The starting design is a 64-residue minibinder whose three helices sit against a bacterial target, a TnsA endonuclease N-terminal domain-containing protein.

Target sequence: MSDETPTFSYYRGTKQPSFATRTELEAAKLFDYHRIAWEYEPRTFILEQDERGNIVEAFTPDFFLPDLDLFVEVTEMKQSLVTAKNRKVRRLREMYPDVRIKLFYRKDFVRMAHKYDL

Starting binder sequence: SLAERVEREFQRIMARLREIRRRHPGISEADKLLVLIILVERARARGLHMPPRQYDRFRAWLKQ

Modelled complex:
């Protein structure tokens, strides 16, 4: 029996990822297994500064997928965290209209199977 | 054989992906990604692991 440390063949970031949640680790494994190039926490977006230039609010999406030009934020189903992340994603889209981002819930797979009759 | 089963499943997945684009020509990049992952993961759950060349085809479909 081999104990394998995951080797990420399609990771394209500059620092070794330090996943904050199991959901992030699972997403990274899915991207890598499917040979989708991915970066972890590659960019922090400033969403609000005060009059002195201090950062009041910022948002770092979990992933960037360069082949799709897409940021991805994965989330657990905790309602309070989902609401806060939804607000940050909305602000990001308003301030950076050329940035594409998707908030992925675990239930999105069920929703996609239904939507596309999979 | 297992190789024959994998090839049939690959062709089935590609046929399904073509149908999805035909029925949903405005499908977003995010939805394409999730659809592809679902179909391939279902094959993986049945022990049908796609070889590396087939992933070039999946990526090509994603980029369309």
């Amino acid at each position: 029996m081999s104990d394998e440390t995951p080797t990420f063949s399609y990771y394209r970031g500059t620092k070794q990822p330090s996943f904050a949640t199991r959901t992030e680790l699972e997403a990274a494994k899915l991207f890598d297994y499917h040979r989708i190039a991915w970066e972890y926490e590659p960019r922090t977006f400033i969403l609000e500064q005060d009059e002195r230039g201090n950062i009041v609010e910022a948002f770092t999406p979990d992933f960037f997928l360069p082949d799709l030009d897409l940021f991805v934020e994965v989330t657990e189903m905790k309602q309070s965290l989902v609401t806060a992340k939804n607000r940050k994603v909305r602000r990001l889209r308003e301030m950076y209209p050329d940035v594409r981002i998707k908030l992925f819930y675990r239930k999105d797979f069920v929703r996609m199977a239904h939507k596309y009759d999979l | 054989s297992l190789a024959e089963r994998v090839e049939r499943e690959f062709q089935r997945i590609m046929a399904r992906l073509r149908e999805i684009r035909r029925r949903h020509p405005g499908i977003s990049e995010a939805d394409k990604l999730l659809v592809l992952i679902i179909l391939v993961e279902r094959a993986r759950a049945r022990g049908l692991h796609m070889p590396p060349r087939q992933y070039d085809r999946f990526r090509a479909w994603l980029k369309q």

The binder's second helix supplies most of the interface, laying nonpolar side chains against target Phe104, Phe109, Met112 and their neighbours. Its first helix and the following loop meet the target's C-terminal end around Tyr116, while its third helix reaches target His34, Arg35, Asp67 and Leu68. All structures and binding changes described here are computed predictions, not laboratory measurements.

Each design mutates the parent, meaning the best binder so far.

## Design 1: L39E

Problem: Binder Leu39, in helix 2, only grazes target Leu118. Is L39E predicted to improve on the parent?

Solution: No, it is a predicted step backward, and Leu39 stays. Glutamate also grazes Leu118, while binder Arg16 gains contact with that residue but loses its hydrogen bond to the backbone of target Tyr116. A charge may be unwelcome beside the nonpolar leucine.

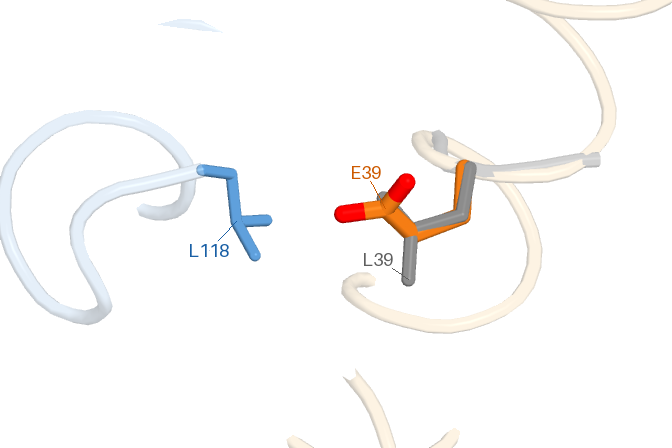
L39E beside target Leu118, with the old side chain gray, the new one orange and the target blue. Each close-up shows one of several predicted models, with close polar atoms joined by dashes; the text counts only contacts that most of the models share.

## Design 2: E41G

Problem: Binder Glu41, in helix 2, rests against target Leu30 and His34 and hydrogen-bonds to the histidine. Which way does predicted affinity move with E41G?

Solution: Sharply downward, so Glu41 stays. The variant cannot be placed reliably on the target, leaving its contacts unknown. Glycine removes the hydrogen-bonding side chain and tends to destabilize helices, and either effect could contribute.

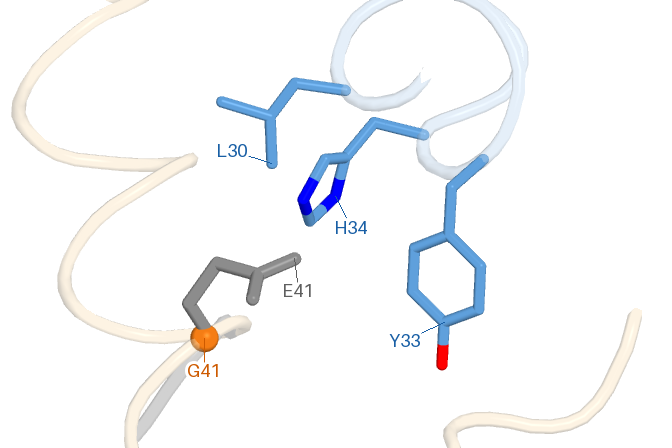
E41G laid onto the parent's pose, near target Leu30, Tyr33 and His34.

## Design 3: K63D

Problem: Binder Lys63, in helix 3, forms a salt bridge with target Asp67. For binding, is K63D one to keep or toss?

Solution: Toss; predicted binding is far worse. Asp63 pairs with target Arg100 instead. Reversing the charge probably turns attraction to Asp67 into repulsion, and the new salt bridge does not appear to compensate.

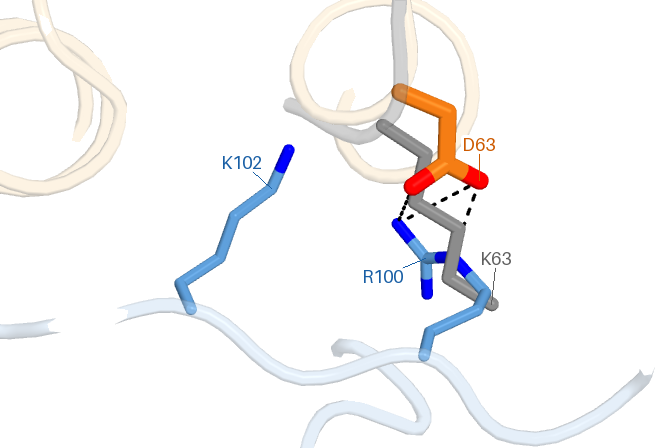
K63D with the parent laid onto the new pose, near target Arg100 and Lys102.

## Design 4: Y55F

Problem: Binder Tyr55, in helix 3, lies against target His34 and Arg35. Classify predicted binding after Y55F as increased, decreased or unchanged.

Solution: Increased, and this design becomes the parent. Phenylalanine touches the same residues, while binder Leu33 loses contact with target Ile36. The contacts do not explain the gain, though the site may prefer a ring without a polar hydroxyl.

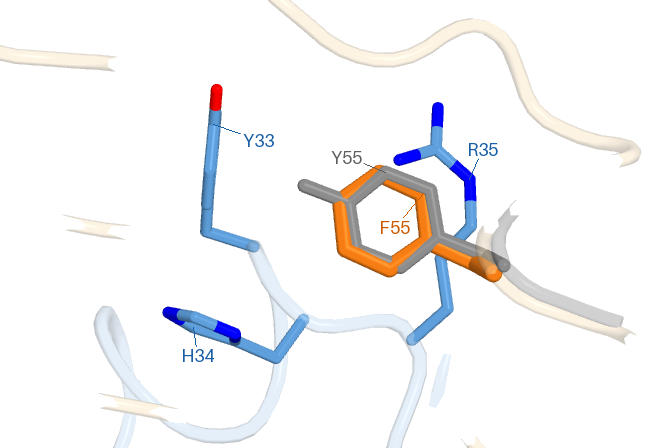
Y55F beside target Tyr33, His34 and Arg35.

## Design 5: A30G

Problem: Binder Ala30, in helix 2, touches target Leu70 and Lys102 in the parent. Is A30G expected to make the binder stickier?

Solution: Yes, it is predicted to be stickier, and A30G joins Y55F in the parent. Glycine only brushes those residues, but binder Asp31 gains a salt bridge with target Lys102. Removing the methyl group may give the two charges room to meet.

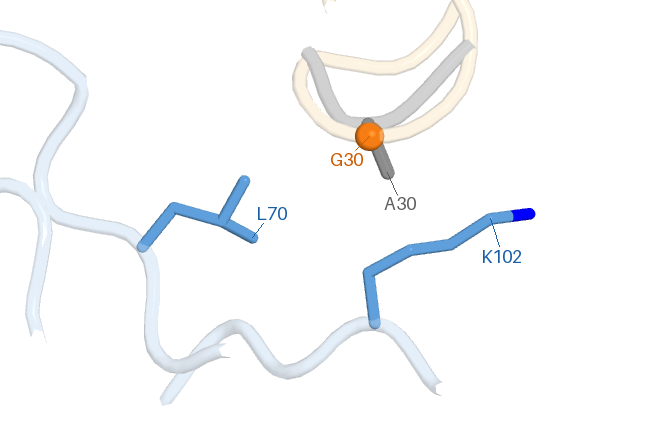
A30G beside target Leu70 and Lys102.

## Design 6: L36F

Problem: Binder Leu36, in helix 2, makes marginal contact with target His34. Does L36F improve on the parent's modelled binding?

Solution: No, it is a large step backward, and Leu36 stays. Phe36 finds no stable target contact. Binder Phe55 shifts from target His34 and Arg35 to Ile36, and binder Arg59 loses its hydrogen bond to the Arg35 backbone. Despite new polar contacts elsewhere, the bulky ring seems to disturb how helix 3 sits.

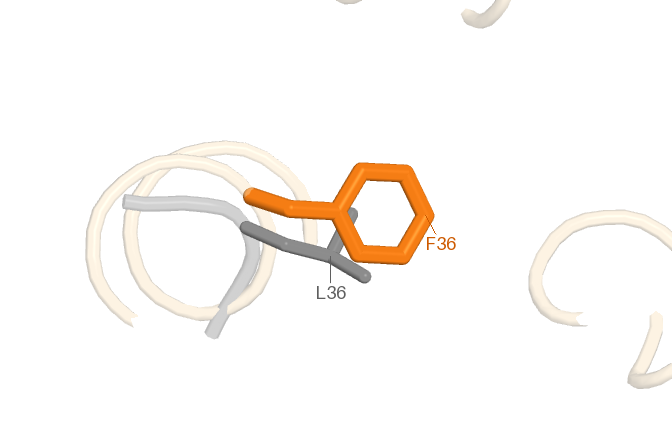
L36F, with no target residue close enough to draw.

## Design 7: F55N and L62F

Problem: In helix 3, binder Phe55 now touches target Tyr33, His34 and Arg35, and binder Leu62 touches target Leu68. Where does predicted affinity go with F55N and L62F together?

Solution: Steeply downward, so neither is kept. Asn55 retains only Arg35, while Phe62 still meets Leu68. Target Asp67 gains a salt bridge with binder Arg59 and loses contact with binder Lys63. Losing the ring at position 55 plausibly hurts, but this design cannot separate the mutations.

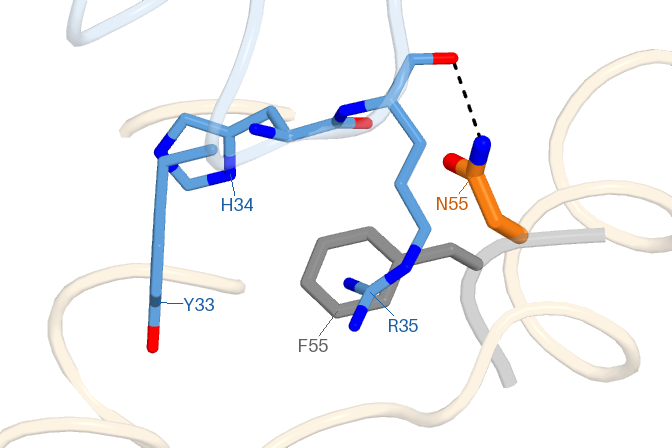
F55N beside target Tyr33, His34 and Arg35.

## Design 8: R44F

Problem: Binder Arg44, in helix 2, leans on target Tyr33. Should R44F be kept or tossed?

Solution: Tossed; computed binding worsens greatly. Phenylalanine still touches Tyr33, and binder Arg16 gains a hydrogen bond to the backbone of target Tyr116, so the contacts leave the drop unexplained.

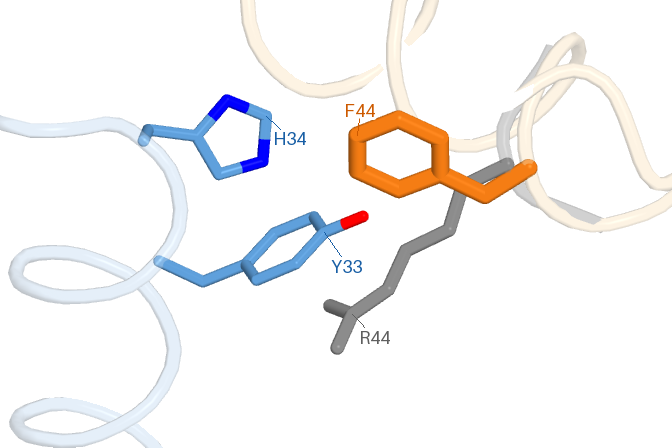
R44F beside target Tyr33 and His34.

## Design 9: L34F

Problem: Binder Leu34, in helix 2, nestles among target Lys102, Phe104, Phe109 and Met112. Is predicted binding increased, decreased or unchanged by L34F?

Solution: Essentially unchanged, so the parent stands. Phenylalanine keeps those partners and adds target Asp108, while binder Ile37 and Ile38 reach target Phe104 and Ala113, respectively. The patch seems to accept a larger nonpolar group without rewarding it.

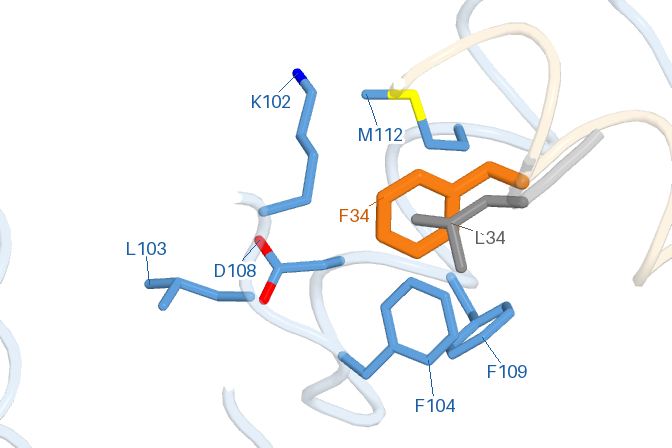
L34F among target Lys102, Phe104, Asp108, Phe109 and Met112.

## Design 10: P52Y

Problem: Binder Pro52, in helix 3, sits against target Arg35. Does P52Y make the binder stickier in the prediction?

Solution: No, much less sticky, and Pro52 stays. Tyrosine keeps the Arg35 contact and adds a hydrogen bond to target Tyr10. The contacts do not account for the loss; perhaps proline's rigid backbone helps position the helix.

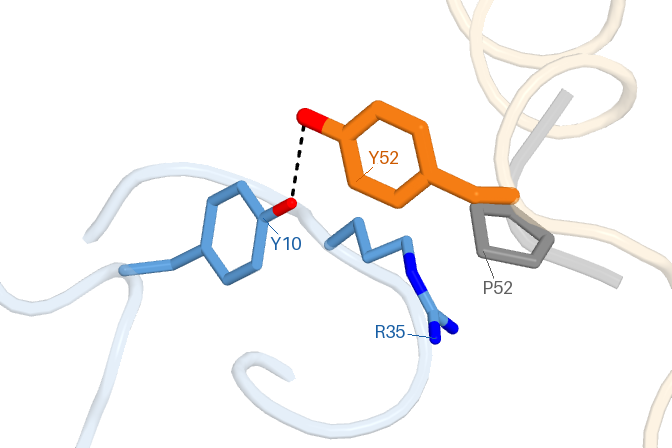
P52Y beside target Tyr10 and Arg35.

## Design 11: F55Y

Problem: Binder Phe55 lies across target Tyr33, His34 and Arg35. With binder Gly30 in place, is F55Y a predicted improvement?

Solution: No, it is a step backward, and Phe55 stays. Tyrosine holds His34 and Arg35 but loses Tyr33. Together with Design 4, this suggests that the hydroxyl fits poorly here, perhaps because it is costly to take out of water.

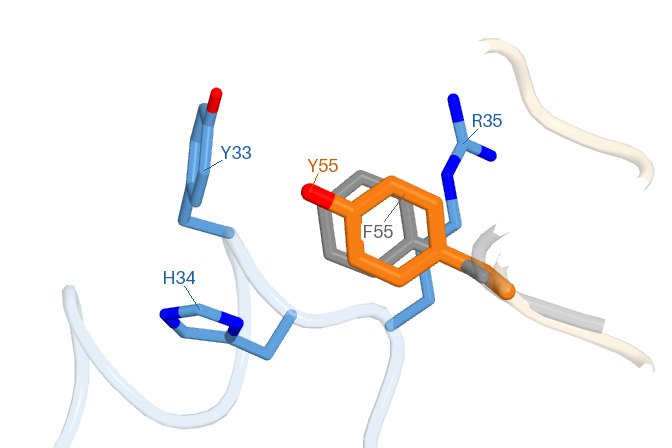
F55Y beside target Tyr33, His34 and Arg35.

## Design 12: R16K and E29V

Problem: Binder Arg16, in helix 1, skims target Asp117 and Leu118. Binder Glu29, in helix 2, just reaches target Leu68, Leu70 and Arg100. In which direction do R16K and E29V move computed affinity?

Solution: Upward, and both enter the parent. Lys16 hydrogen-bonds to the Asp117 backbone and rests on Leu118, while Val29 settles against Leu68, Leu70 and Arg100. Binder Leu34, Ile37 and Leu39 also gain contacts, though binder Ile38 loses target Met112. Valine plausibly suits the leucines better than glutamate does, but neither mutation can be credited alone.

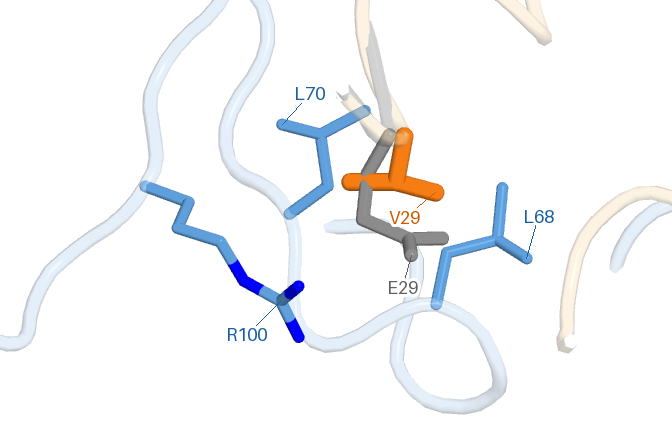
E29V beside target Leu68, Leu70 and Arg100.

## Design 13: L34F

Problem: In this parent, binder Leu34 touches target Lys102, Phe104, Asp108, Phe109 and Met112. Keep or toss L34F?

Solution: Either, since predicted binding is about the same; the parent retains leucine. Phenylalanine has the same partners, binder Ile38 gains target Ala113, and binder Val29 loses target Leu70. As in Design 9, leucine appears large enough.

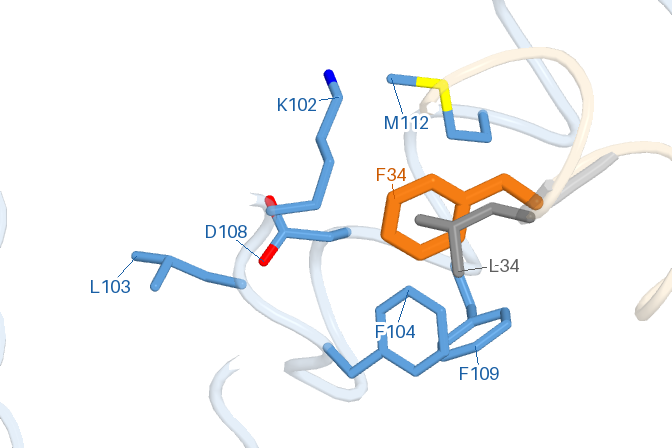
L34F among target Lys102, Phe104, Asp108, Phe109 and Met112.

## Design 14: K16N

Problem: Binder Lys16 hydrogen-bonds to the backbone of target Asp117 and touches target Leu118. Classify modelled binding after K16N as increased, decreased or unchanged.

Solution: About unchanged, and Lys16 stays. Asparagine loses the hydrogen bond and only grazes Leu118, which also loses its packing with binder Leu39. These contacts seem dispensable, hinting without proof that E29V mattered more in Design 12.

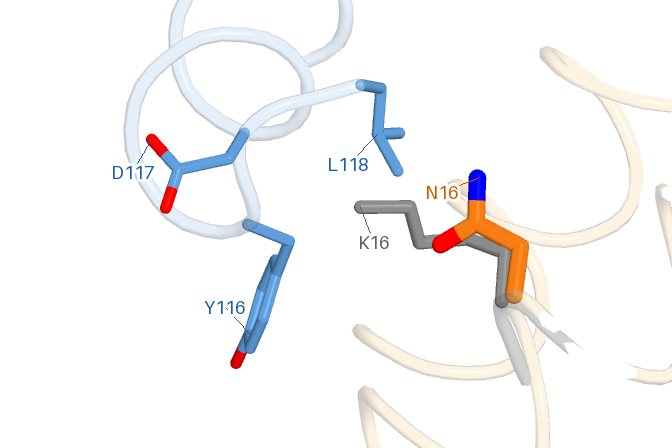
K16N beside target Tyr116, Asp117 and Leu118.

## Design 15: V40H

Problem: Binder Val40, in helix 2, abuts target His34. Is V40H predicted to give a stickier binder?

Solution: No, a far less sticky one, so Val40 stays. The new histidine touches target Tyr33 and His34 and hydrogen-bonds to the latter. However, binder His49 loses its hydrogen bond to Tyr33, and binder Val29 loses target Arg100. The larger, polar side chain may crowd this site.

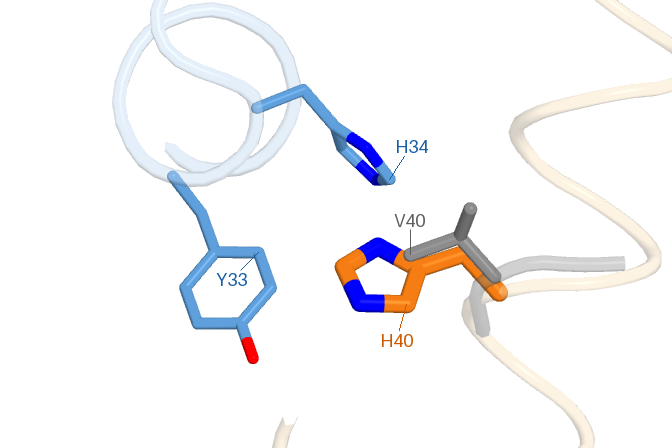
V40H beside target Tyr33 and His34.

## Design 16: V40K

Problem: Binder Val40 presents a small, branched side chain to target His34. Does V40K improve predicted binding?

Solution: No, it is a large step backward and is dropped. Lysine touches and hydrogen-bonds to His34, but binder Ile37 loses that residue, and binder Arg59 loses its bond to the backbone of target Arg35. Both replacements suggest that a compact nonpolar fit matters more here than an added hydrogen bond.

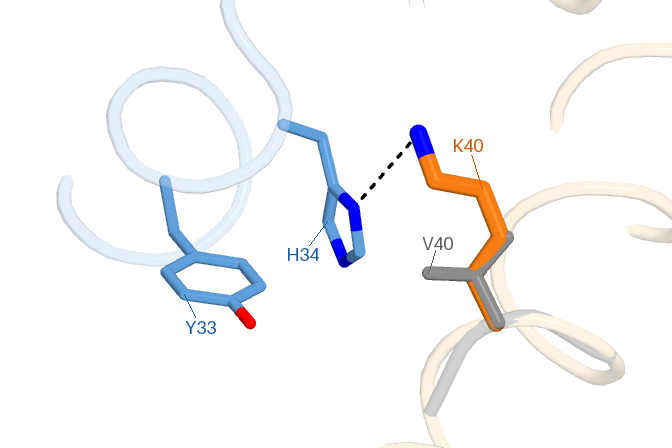
V40K beside target Tyr33 and His34.

## Design 17: L62F

Problem: Binder Leu62, in helix 3, contacts target Leu68. Which way does predicted affinity move with L62F alone?

Solution: Downward, so Leu62 stays. Phenylalanine reaches target Ile36 as well as Leu68. Elsewhere, packing along helix 2 shifts and binder Glu19 comes near the like-charged target Asp117, so the ring may nudge the binder out of place. The steeper fall in Design 7 suggests that F55N added harm, although the parents differ.

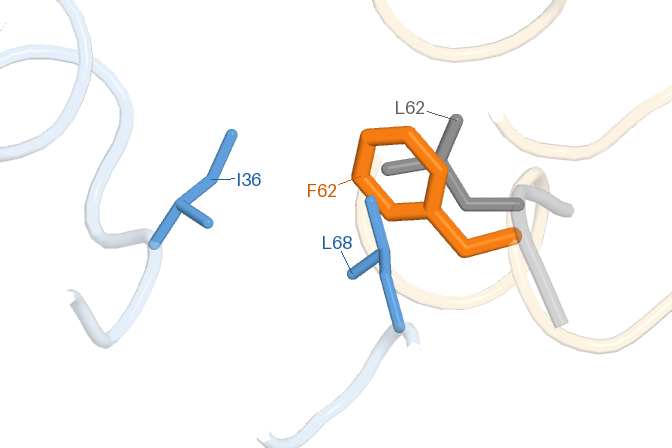
L62F beside target Ile36 and Leu68.

## What the predictions favor

The best binder is Design 12, which carries R16K, E29V, A30G and Y55F. Its interface is modelled with confidence, and its predicted binding is far better than that of the starting design.

Final binder sequence: SLAERVEREFQRIMAKLREIRRRHPGISVGDKLLVLIILVERARARGLHMPPRQFDRFRAWLKQ

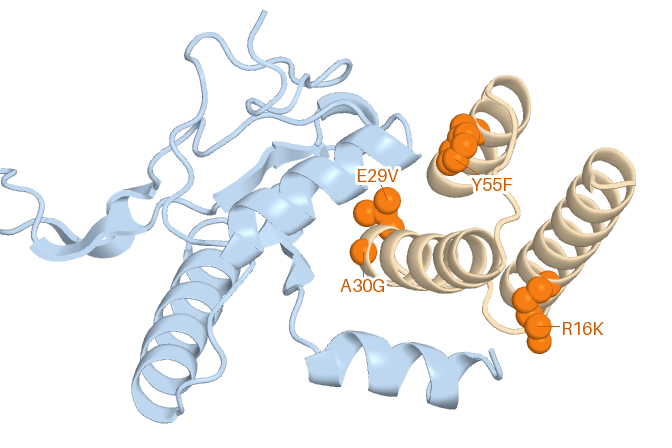
The final complex, with the target pale blue, the binder pale orange and side chains that differ from the start as orange spheres.

The predictions favor a nonpolar face on helix 2, where binder Leu33, Leu34, Val35, Ile37 and Ile38 cover the target surface around Phe104, Phe109, Met112 and Leu118. Of these, only position 34 is varied, and leucine and phenylalanine serve about equally. Nearby, glycine is favored at binder position 30, beside an Asp31 that pairs with target Lys102 and Lys115. Valine at binder position 29 is supported only together with R16K, and position 16 accepts asparagine as well as lysine.

Around target Tyr33, His34 and Arg35, the predictions are more demanding. They favor a binder with compact Val40, hydrogen-bonding Glu41, Arg44, Pro52 and the hydroxyl-free ring of Phe55. Further along helix 3, they favor Leu62 against target Leu68 and a positive Lys63 near target Asp67.

The binder changes they disfavor are negative charges at positions 39 and 63, glycine at 41, larger polar groups at 40, and the aromatic replacements tried at 36, 44, 52 and 62. Several of these add a hydrogen bond or salt bridge and still lower predicted binding, so a new contact should be weighed against what it displaces.